A binder to this site on antibiotic biosynthesis monooxygenase, from Pseudomonadota, faces mixed chemistry. Hydrophobic side chains from helices and a strand lie close to lysines and acidic residues, so covering the greasy surface also means approaching charges that need water or a partner.

Target sequence: MSDQIEVVAVLQAKPGHEAALEAAAKACIAPTRAENGCISYVLHVDTNKAGKLVFIESWTDKPALDAHMQTAHFKTLAGQLEELVDGGASAVTIDVLKKIA

Starting nanobody: QVQLVESGGGLVQAGASLRLSCAASGSISAVLILGVGWYRQAPGKQRELVAAISAITGDTNYADSVKGRFTISRDRAKNMVYLQMNSLKPEDTAVYYCNFRYIYKGETEESWGQGTQVTVSS

Backbone model:
């Protein structure tokens, strides 16, 4: 069985904070892509909902994702979520997925 | 900050079951929860991990001494964490502590409850 995992993380900006959330999320991209075990890390915007950002990610295994969440760049983004995300940091959803087809 | 309150402890006979509950409150919307778990400490012993759930991956981790007997679960909507303890043994006697690990304002922090006593008589 492959240990590779896919991650979908969804962040909805508070009204008026769309650009700030986008900038904060973008700042996390280059350092994340440099991490061991990061296969891909791509930020998307929802075409139908203003300010909805989606990370679609691939990691070699769950320990690699765990390590990612201890990095300074992840913690910096996580610390901004209360101010920038509608519903606060706890409203961010993260789905960890295994490819089956 | 997150505050934790444990409940469900008590005195039971060997072979019995107990369910511990942990209620989280406070600045829940301000934190990104990374993991939740149960630890225990018997008199004269160091605190040891019993069971944990990654809030991100859903993976569980159990101490070898409790595998197959204890089950950790989480109700994210109610901010509750549970420990179902079956087939209890005198060796399970300890104070049980709930733990949340989370990011608050860019820093990793932990919160601990005050503990709930579990006593298993032979």
């Amino acid at each position: 069985m492959s240990d590779q995992i896919e991650v979908v993380a969804v962040l909805q900006a508070k009204p008026g904070h769309e650009a700030a959330l986008e900038a904060a999320a973008k700042a996390c991209i280059a350092p994340t892509r440099a991490e061991n075990g990061c296969i891909s890390y791509v930020l998307h915007v929802d075409t139908n909902k203003a300010g909805k950002l989606v990370f679609i990610e691939s990691w070699t295994d769950k320990p690699a994702l765990d390590a990612h969440m201890q990095t300074a760049h992840f913690k910096t983004l996580a610390g901004q979520l209360e101010e920038l995300v509608d519903g606060g940091a706890s409203a961010v959803t993260i789905d960890v997925l295994k490819k089956i087809a | 900050q997150v505050q934790l309150v444990e409940s469900g402890g008590g005195l039971v006979q060997a072979g019995a079951s107990l369910r511990l509950s942990c209620a989280a409150s406070g600045s829940i919307s301000a934190v990104l929860i990374l993991g939740v778990g149960w630890y225990r400490q018997a008199p004269g012993k160091q605190r040891e991990l019993v069971a944990a759930i990654s809030a991100i991956t859903g993976d569980t981790n159990y101490a070898d001494s409790v595998k197959g007997r204890f089950t950790i679960s989480r109700d994210r909507a109610k901010n509750m964490v549970y420990l179902q303890m079956n087939s209890l043994k005198p060796e399970d006697t300890a104070v049980y502590y709930c733990n949340f690990r989370y990011i608050y304002k860019g820093e990793t922090e932990e919160s601990w409850g005050q503990g709930t006593q579990v006593t298993v008589s032979s």

The structures and outcomes described here come from a structural model, so they are plausible predictions that no experiment has verified. Residues are numbered sequentially along each chain, without an antibody numbering scheme.

All three nanobody binding loops, CDR1 to CDR3, meet the target at the start. Every edit is to the binder, and each mutant is built from, and compared with, the best design so far.

## Mutant 1

What do L34D in CDR1 and G106Y in CDR3 do together?

Prediction: Binding is much weaker. Binder L34 grazes target M69 and Q70, whereas aspartate only brushes Q70. Tyrosine replaces glycine's faint contacts with packing against target T76, G79 and Q80. More contact is evidently not enough: a charge near hydrophobic surface or the loss of a flexible glycine could be costly.

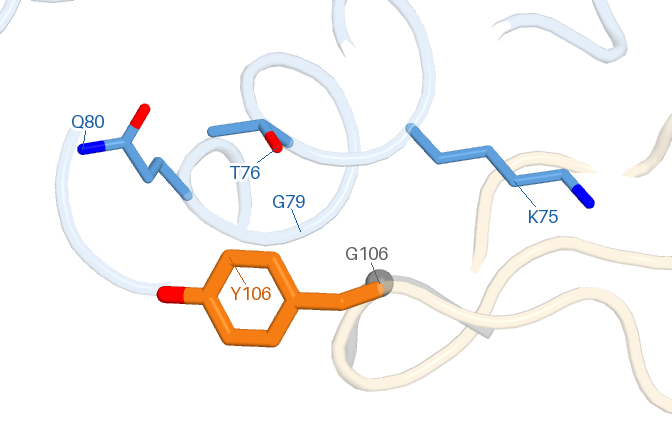
G106Y beside target K75, T76, G79 and Q80, with the old side chain gray, the new one orange and target residues blue. In every panel, a dashed line is a polar contact in that particular model; the discussion ignores those that don't recur across predictions.

## Mutant 2

How does A30H, in CDR1, fare?

Prediction: This is a much poorer predicted binder. Alanine rests against target E82, but with histidine the model cannot place the binder reliably. The ring may be too large for this spot, though there are no dependable contacts to confirm that.

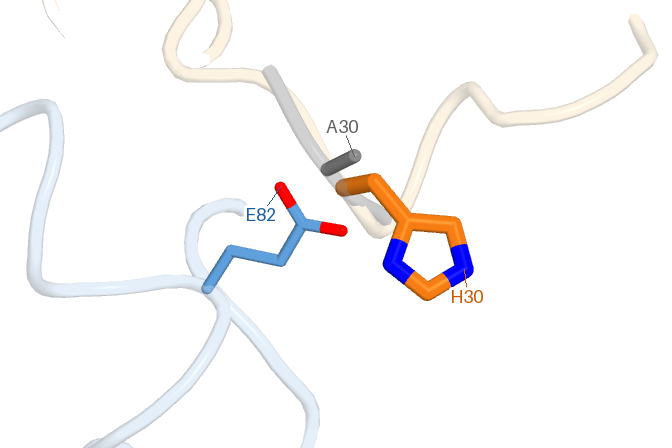
A30H beside target E82.

## Mutant 3

What follows from pairing L34Y with G106S?

Prediction: The mutant is predicted to bind much more weakly. The original residues only skim the target, yet replacing them leaves no trustworthy pose. They may matter for loop shape, but the two edits cannot be separated.

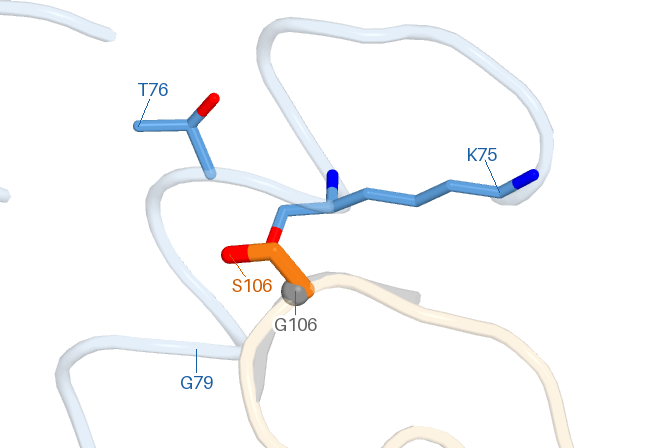
G106S with target K75, T76 and G79.

## Mutant 4

What happens with S54K in CDR2?

Prediction: Binding is stronger. Serine has no lasting contact with the target, while lysine lies against target D66 and forms a salt bridge with it. A long, positive side chain appears to reach an acid that serine cannot. S54K is carried forward.

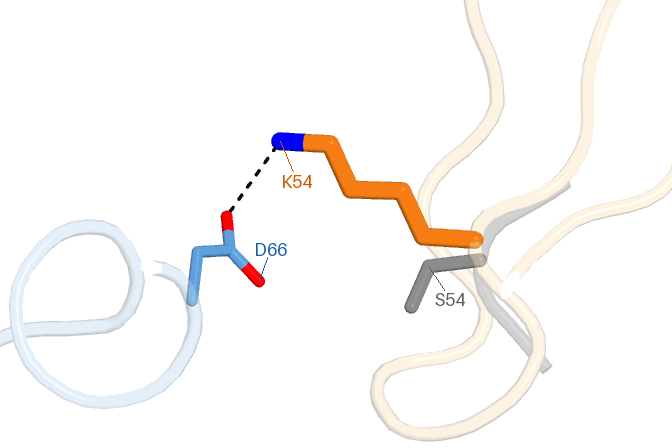
S54K beside target D66.

## Mutant 5

How do D59S in CDR2 and G106Q in CDR3 affect the design?

Prediction: Predicted binding is weaker. Serine gives up binder D59's salt bridge to target K62. Glutamine settles against target T76 and G79, and binder T57 gains hydrogen bonds to target K62 and D66 and contact with L65. These gains may fail to repay the lost charge pair, or glutamine may carry its own cost.

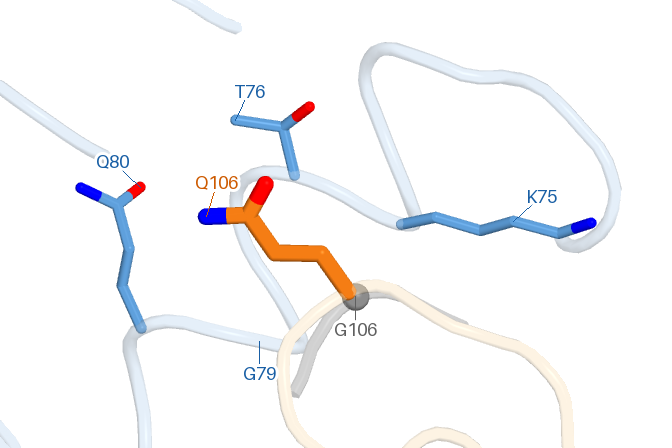
G106Q with target K75, T76, G79 and Q80.

## Mutant 6

What comes of L32W and V36G, both in CDR1?

Prediction: The pair makes a better predicted binder. Leucine leans on target F74 alone, whereas tryptophan spreads across M69, F74, A78, L81, V92 and I94. Position 36 stays off the target. Elsewhere, binder T57 gains contacts with target K62 and L65, binder S29 loses a backbone hydrogen bond to target S90, and binder D59 nears the like charge of target D66.

Burying a broad ring among hydrophobic residues is the likeliest benefit, though this mutant cannot apportion credit. Both edits are kept.

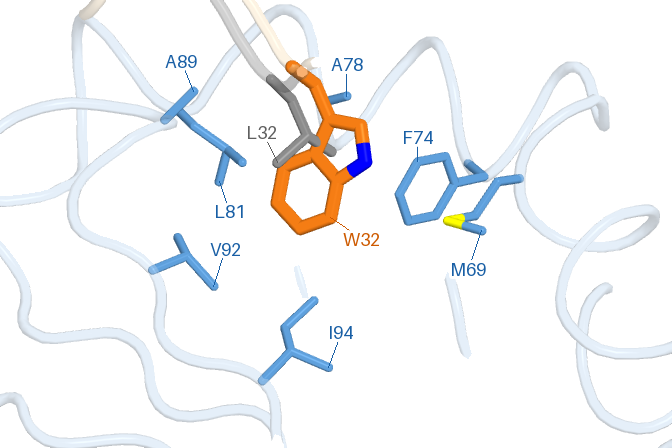
L32W among target M69, F74, A78, L81, A89, V92 and I94.

## Mutant 7

What is the effect of A30P in CDR1 with D59T in CDR2?

Prediction: The result is a much poorer predicted binder. Position 30 loses target E82, position 59 loses its salt bridge to target K62, and the nanobody shifts. Some new contacts form, but binder S29, W32 and K54 lose contacts with target A89, I94 and D66, respectively. Either proline's backbone constraint or the missing charge could unsettle the pose.

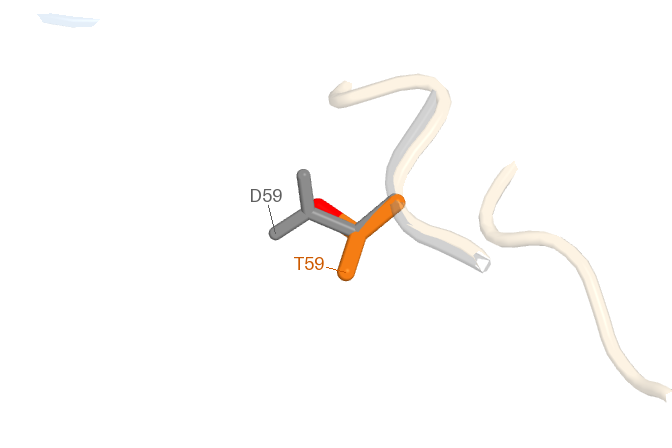
D59T, with the old binder laid onto the new pose and no target residue close enough to draw.

## Mutant 8

How does the design respond to S29Y in CDR1 and G106L in CDR3?

Prediction: It is predicted to bind more weakly. Tyrosine keeps serine's backbone hydrogen bond to target A89 and adds contact with E82. Leucine meets target T76, while binder T57 loses target L65. Bulk beside these polar residues may bring little reward, though the contacts do not clearly explain the decline.

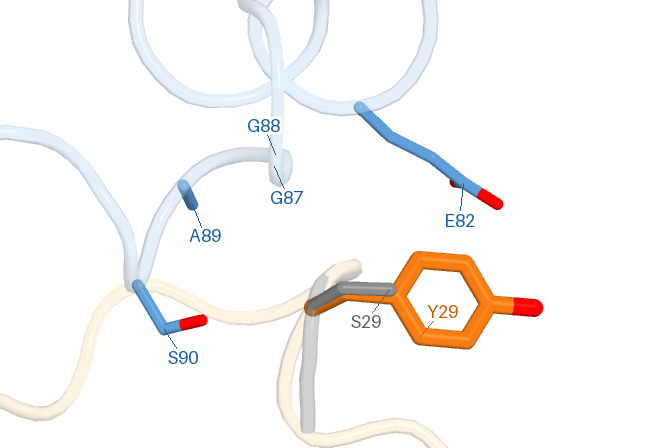
S29Y with target E82, G87, G88, A89 and S90.

## Mutant 9

What does V31S do in CDR1?

Prediction: Binding is about the same. Valine only brushes target A89 and S90, and serine still brushes A89. Binder T57 loses target L65 without evident cost. Position 31 seems peripheral enough to accept a small polar residue. The edit is not kept.

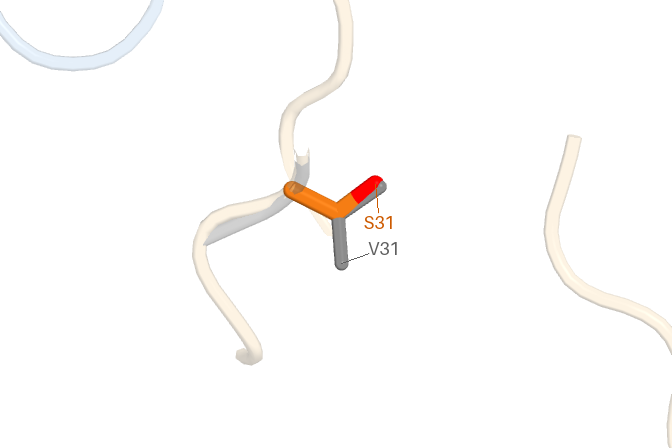
V31S, with no target residue close enough to draw.

## Mutant 10

How does W32V in CDR1 compare?

Prediction: Predicted binding is much weaker. Of the hydrophobic patch that tryptophan covers, valine reaches only target A78. Both side chains are hydrophobic, so this single edit suggests that size and shape matter here as well.

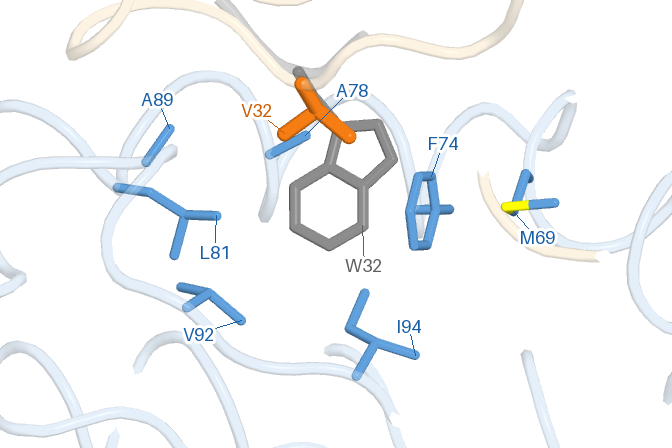
W32V among target M69, F74, A78, L81, A89, V92 and I94.

## Mutant 11

What happens when W32L is combined with K54D in CDR2?

Prediction: This mutant is predicted to bind much more weakly. Leucine retains only target F74, and aspartate puts a negative charge beside target D66 in place of a salt bridge. Binder T57 also loses its hold on target K62 and L65. Reduced burial and charge repulsion probably both contribute.

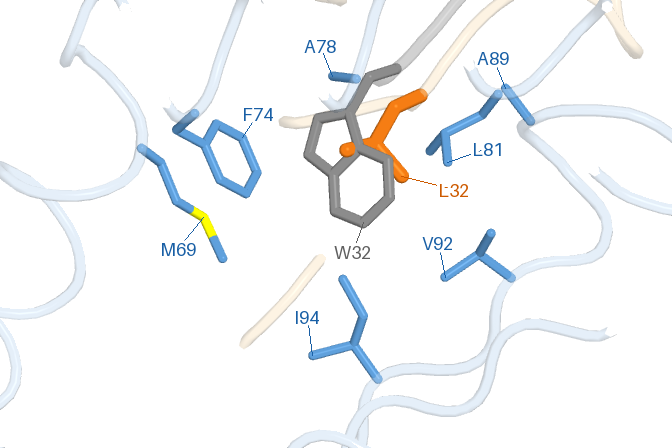
W32L among target M69, F74, A78, L81, A89, V92 and I94.

## Mutant 12

What do R101K and G106A, both in CDR3, bring?

Prediction: They give a better predicted binder. Arginine grazes target Q70, while lysine makes no persistent contact. Alanine skims target K75 and G79 as glycine does, and also T76. Such faint changes do not explain the gain. Alanine might steady the loop with little added bulk, but neither edit is tested alone. Both are carried forward.

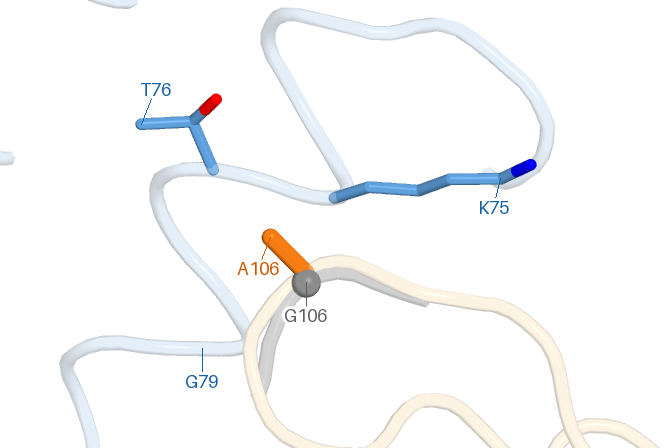
G106A with target K75, T76 and G79.

## Mutant 13

How does A30P fare alongside I56Y in CDR2?

Prediction: Binding is weaker. Proline keeps alanine's contact with target E82, and tyrosine keeps isoleucine's with M69 and I94. Binder I28 and S29 gain contacts around target S90 and E82, but binder T57 loses its packing and hydrogen bond with target D66. The rigid proline or larger tyrosine may improve one loop's fit at another's expense.

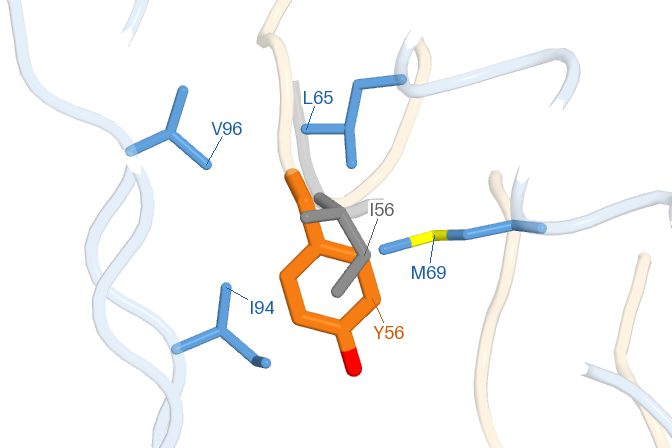
I56Y with target L65, M69, I94 and V96.

## Mutant 14

What does lengthening a CDR2 acid, with D59E, do?

Prediction: Predicted binding is essentially unchanged. Glutamate still lies against target K62, but loses both the salt bridge to it and the unfavorable closeness to target D66. The two effects may cancel, and the salt bridge appears dispensable in this setting. D59 stays.

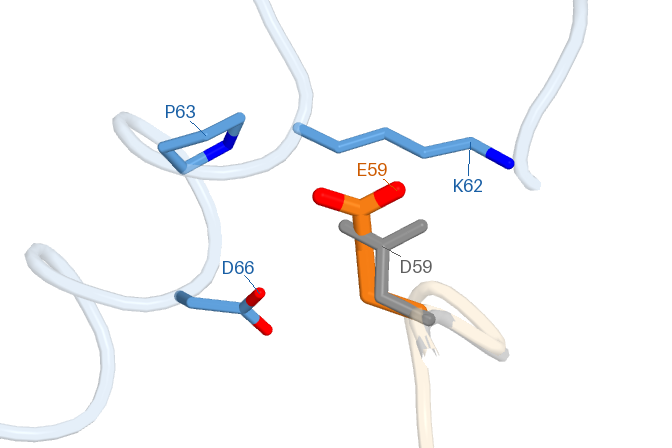
D59E with target K62, P63 and D66.

## Mutant 15

What is the outcome of I103V with T108D in CDR3?

Prediction: The mutant is a comparable predicted binder. Valine keeps target K75 but loses isoleucine's reach to F74 and A78. Aspartate turns threonine's hydrogen bond with K75 into a salt bridge. Better charge pairing may offset poorer packing, or both effects may be small. Neither edit is kept.

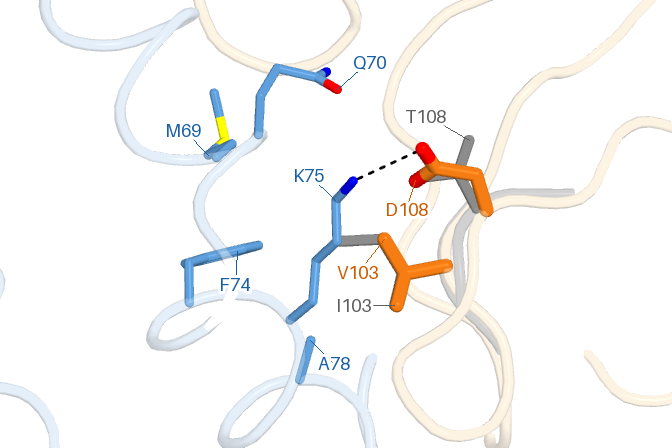
I103V and T108D with target M69, Q70, F74, K75 and A78.

## Mutant 16

How does I56V, in CDR2, affect binding?

Prediction: There is no appreciable change. Valine rests on target M69 and I94 just as isoleucine does, so the extra carbon seems unnecessary for covering them. The best design so far retains I56.

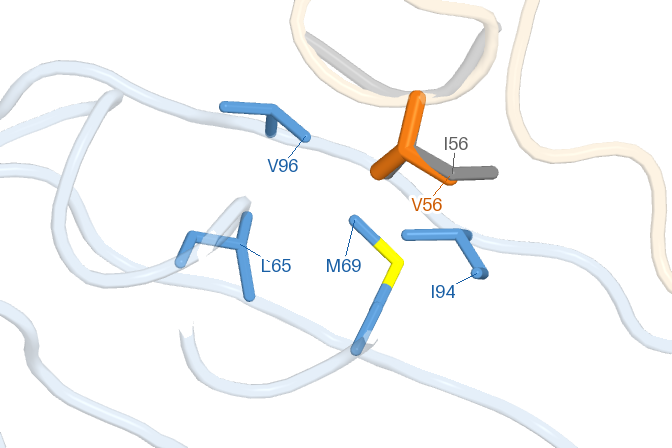
I56V with target L65, M69, I94 and V96.

## Mutant 17

What follows from I103T and A106F in CDR3?

Prediction: Predicted binding is much weaker, and the model finds no reliable placement. Threonine puts a hydroxyl where isoleucine meets target F74, K75 and A78, while phenylalanine adds a large ring where alanine skims the surface. Lost hydrophobic contact or crowding could be responsible.

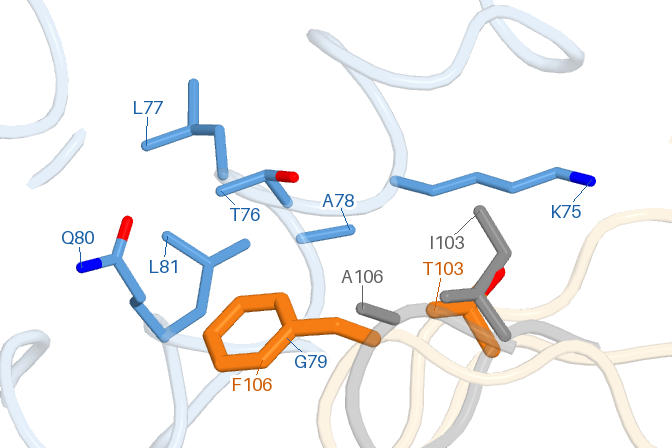
I103T and A106F, laid onto the earlier design's pose, with target K75, T76, L77, A78, G79, Q80 and L81.

## Mutant 18

What does W32L do on its own?

Prediction: It makes a poorer predicted binder. Contact again shrinks to target F74, and binder T57 loses its interactions with target K62 and L65 and its hydrogen bond to D66. This isolates tryptophan's advantage over leucine and suggests that it also helps seat CDR2. The steeper fall in mutant 11 is consistent with an added penalty from K54D, although the backgrounds differ.

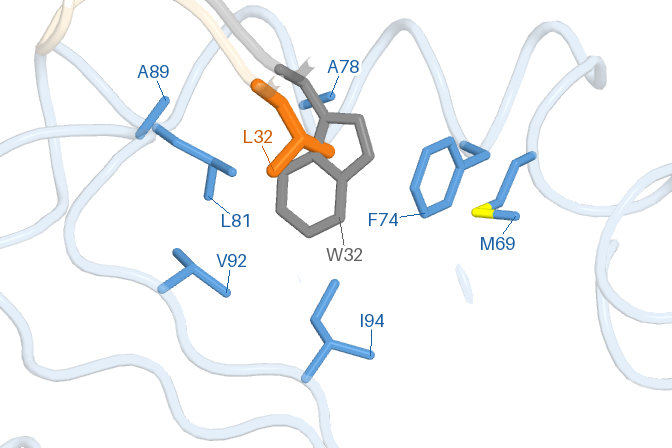
W32L with target M69, F74, A78, L81, A89, V92 and I94.

## Mutant 19

What happens with I28S in CDR1?

Prediction: The mutant is predicted to bind more weakly. Isoleucine only grazes target S90, and serine makes no lasting contact. So small a loss hardly explains the result, and isoleucine may instead support the loop's shape.

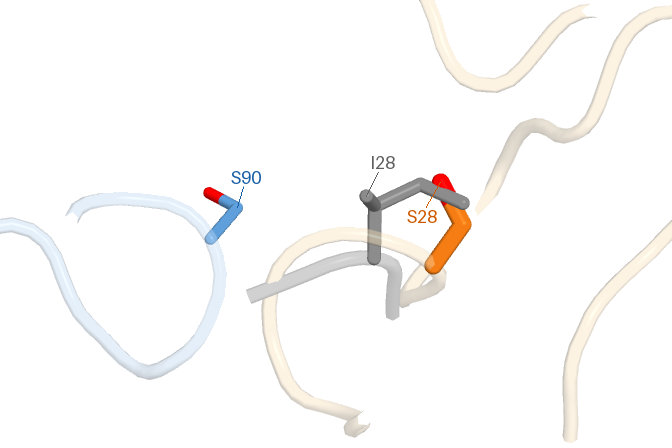
I28S beside target S90.

## What this target wants

The best design overall is mutant 12, which carries L32W, V36G, S54K, R101K and G106A. It is a much better predicted binder than the starting nanobody, and its interface is modelled with confidence.

Final sequence: QVQLVESGGGLVQAGASLRLSCAASGSISAVWILGGGWYRQAPGKQRELVAAIKAITGDTNYADSVKGRFTISRDRAKNMVYLQMNSLKPEDTAVYYCNFKYIYKAETEESWGQGTQVTVSS

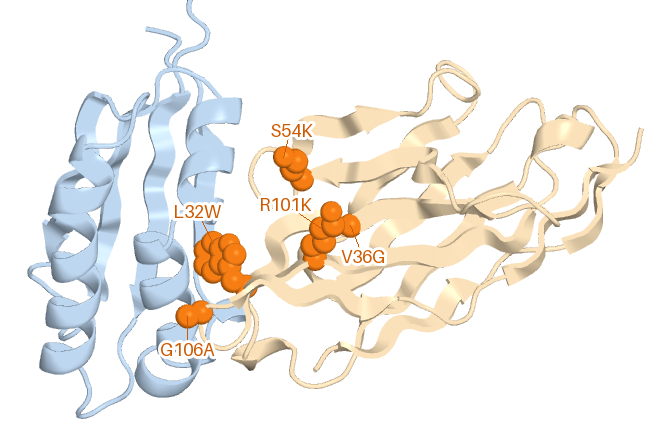
The final complex, with the target pale blue, the binder pale orange and side chains that differ from the start as orange spheres.

The predictions favor a large aromatic at binder position 32, where tryptophan covers target M69, F74, A78, L81, V92 and I94. Binder I56 and I103 extend the hydrophobic contact, and valine serves equally well at 56.

Around this core, they favor lysine at binder position 54, facing target D66. Binder T57 hydrogen bonds to target K62 and D66, and either acid suits position 59 beside K62. Binder T108 offers a polar partner to target K75, and the backbone of binder S29 pairs with target A89.

The predictions also favor keeping binder I28, L34 and the small alanines at 30 and 106, although the evidence at 34 and 106 comes only from paired edits. They argue against shrinking W32, placing histidine at 30 and, less certainly, using proline at 30, an acid at 54 or bulk at 106.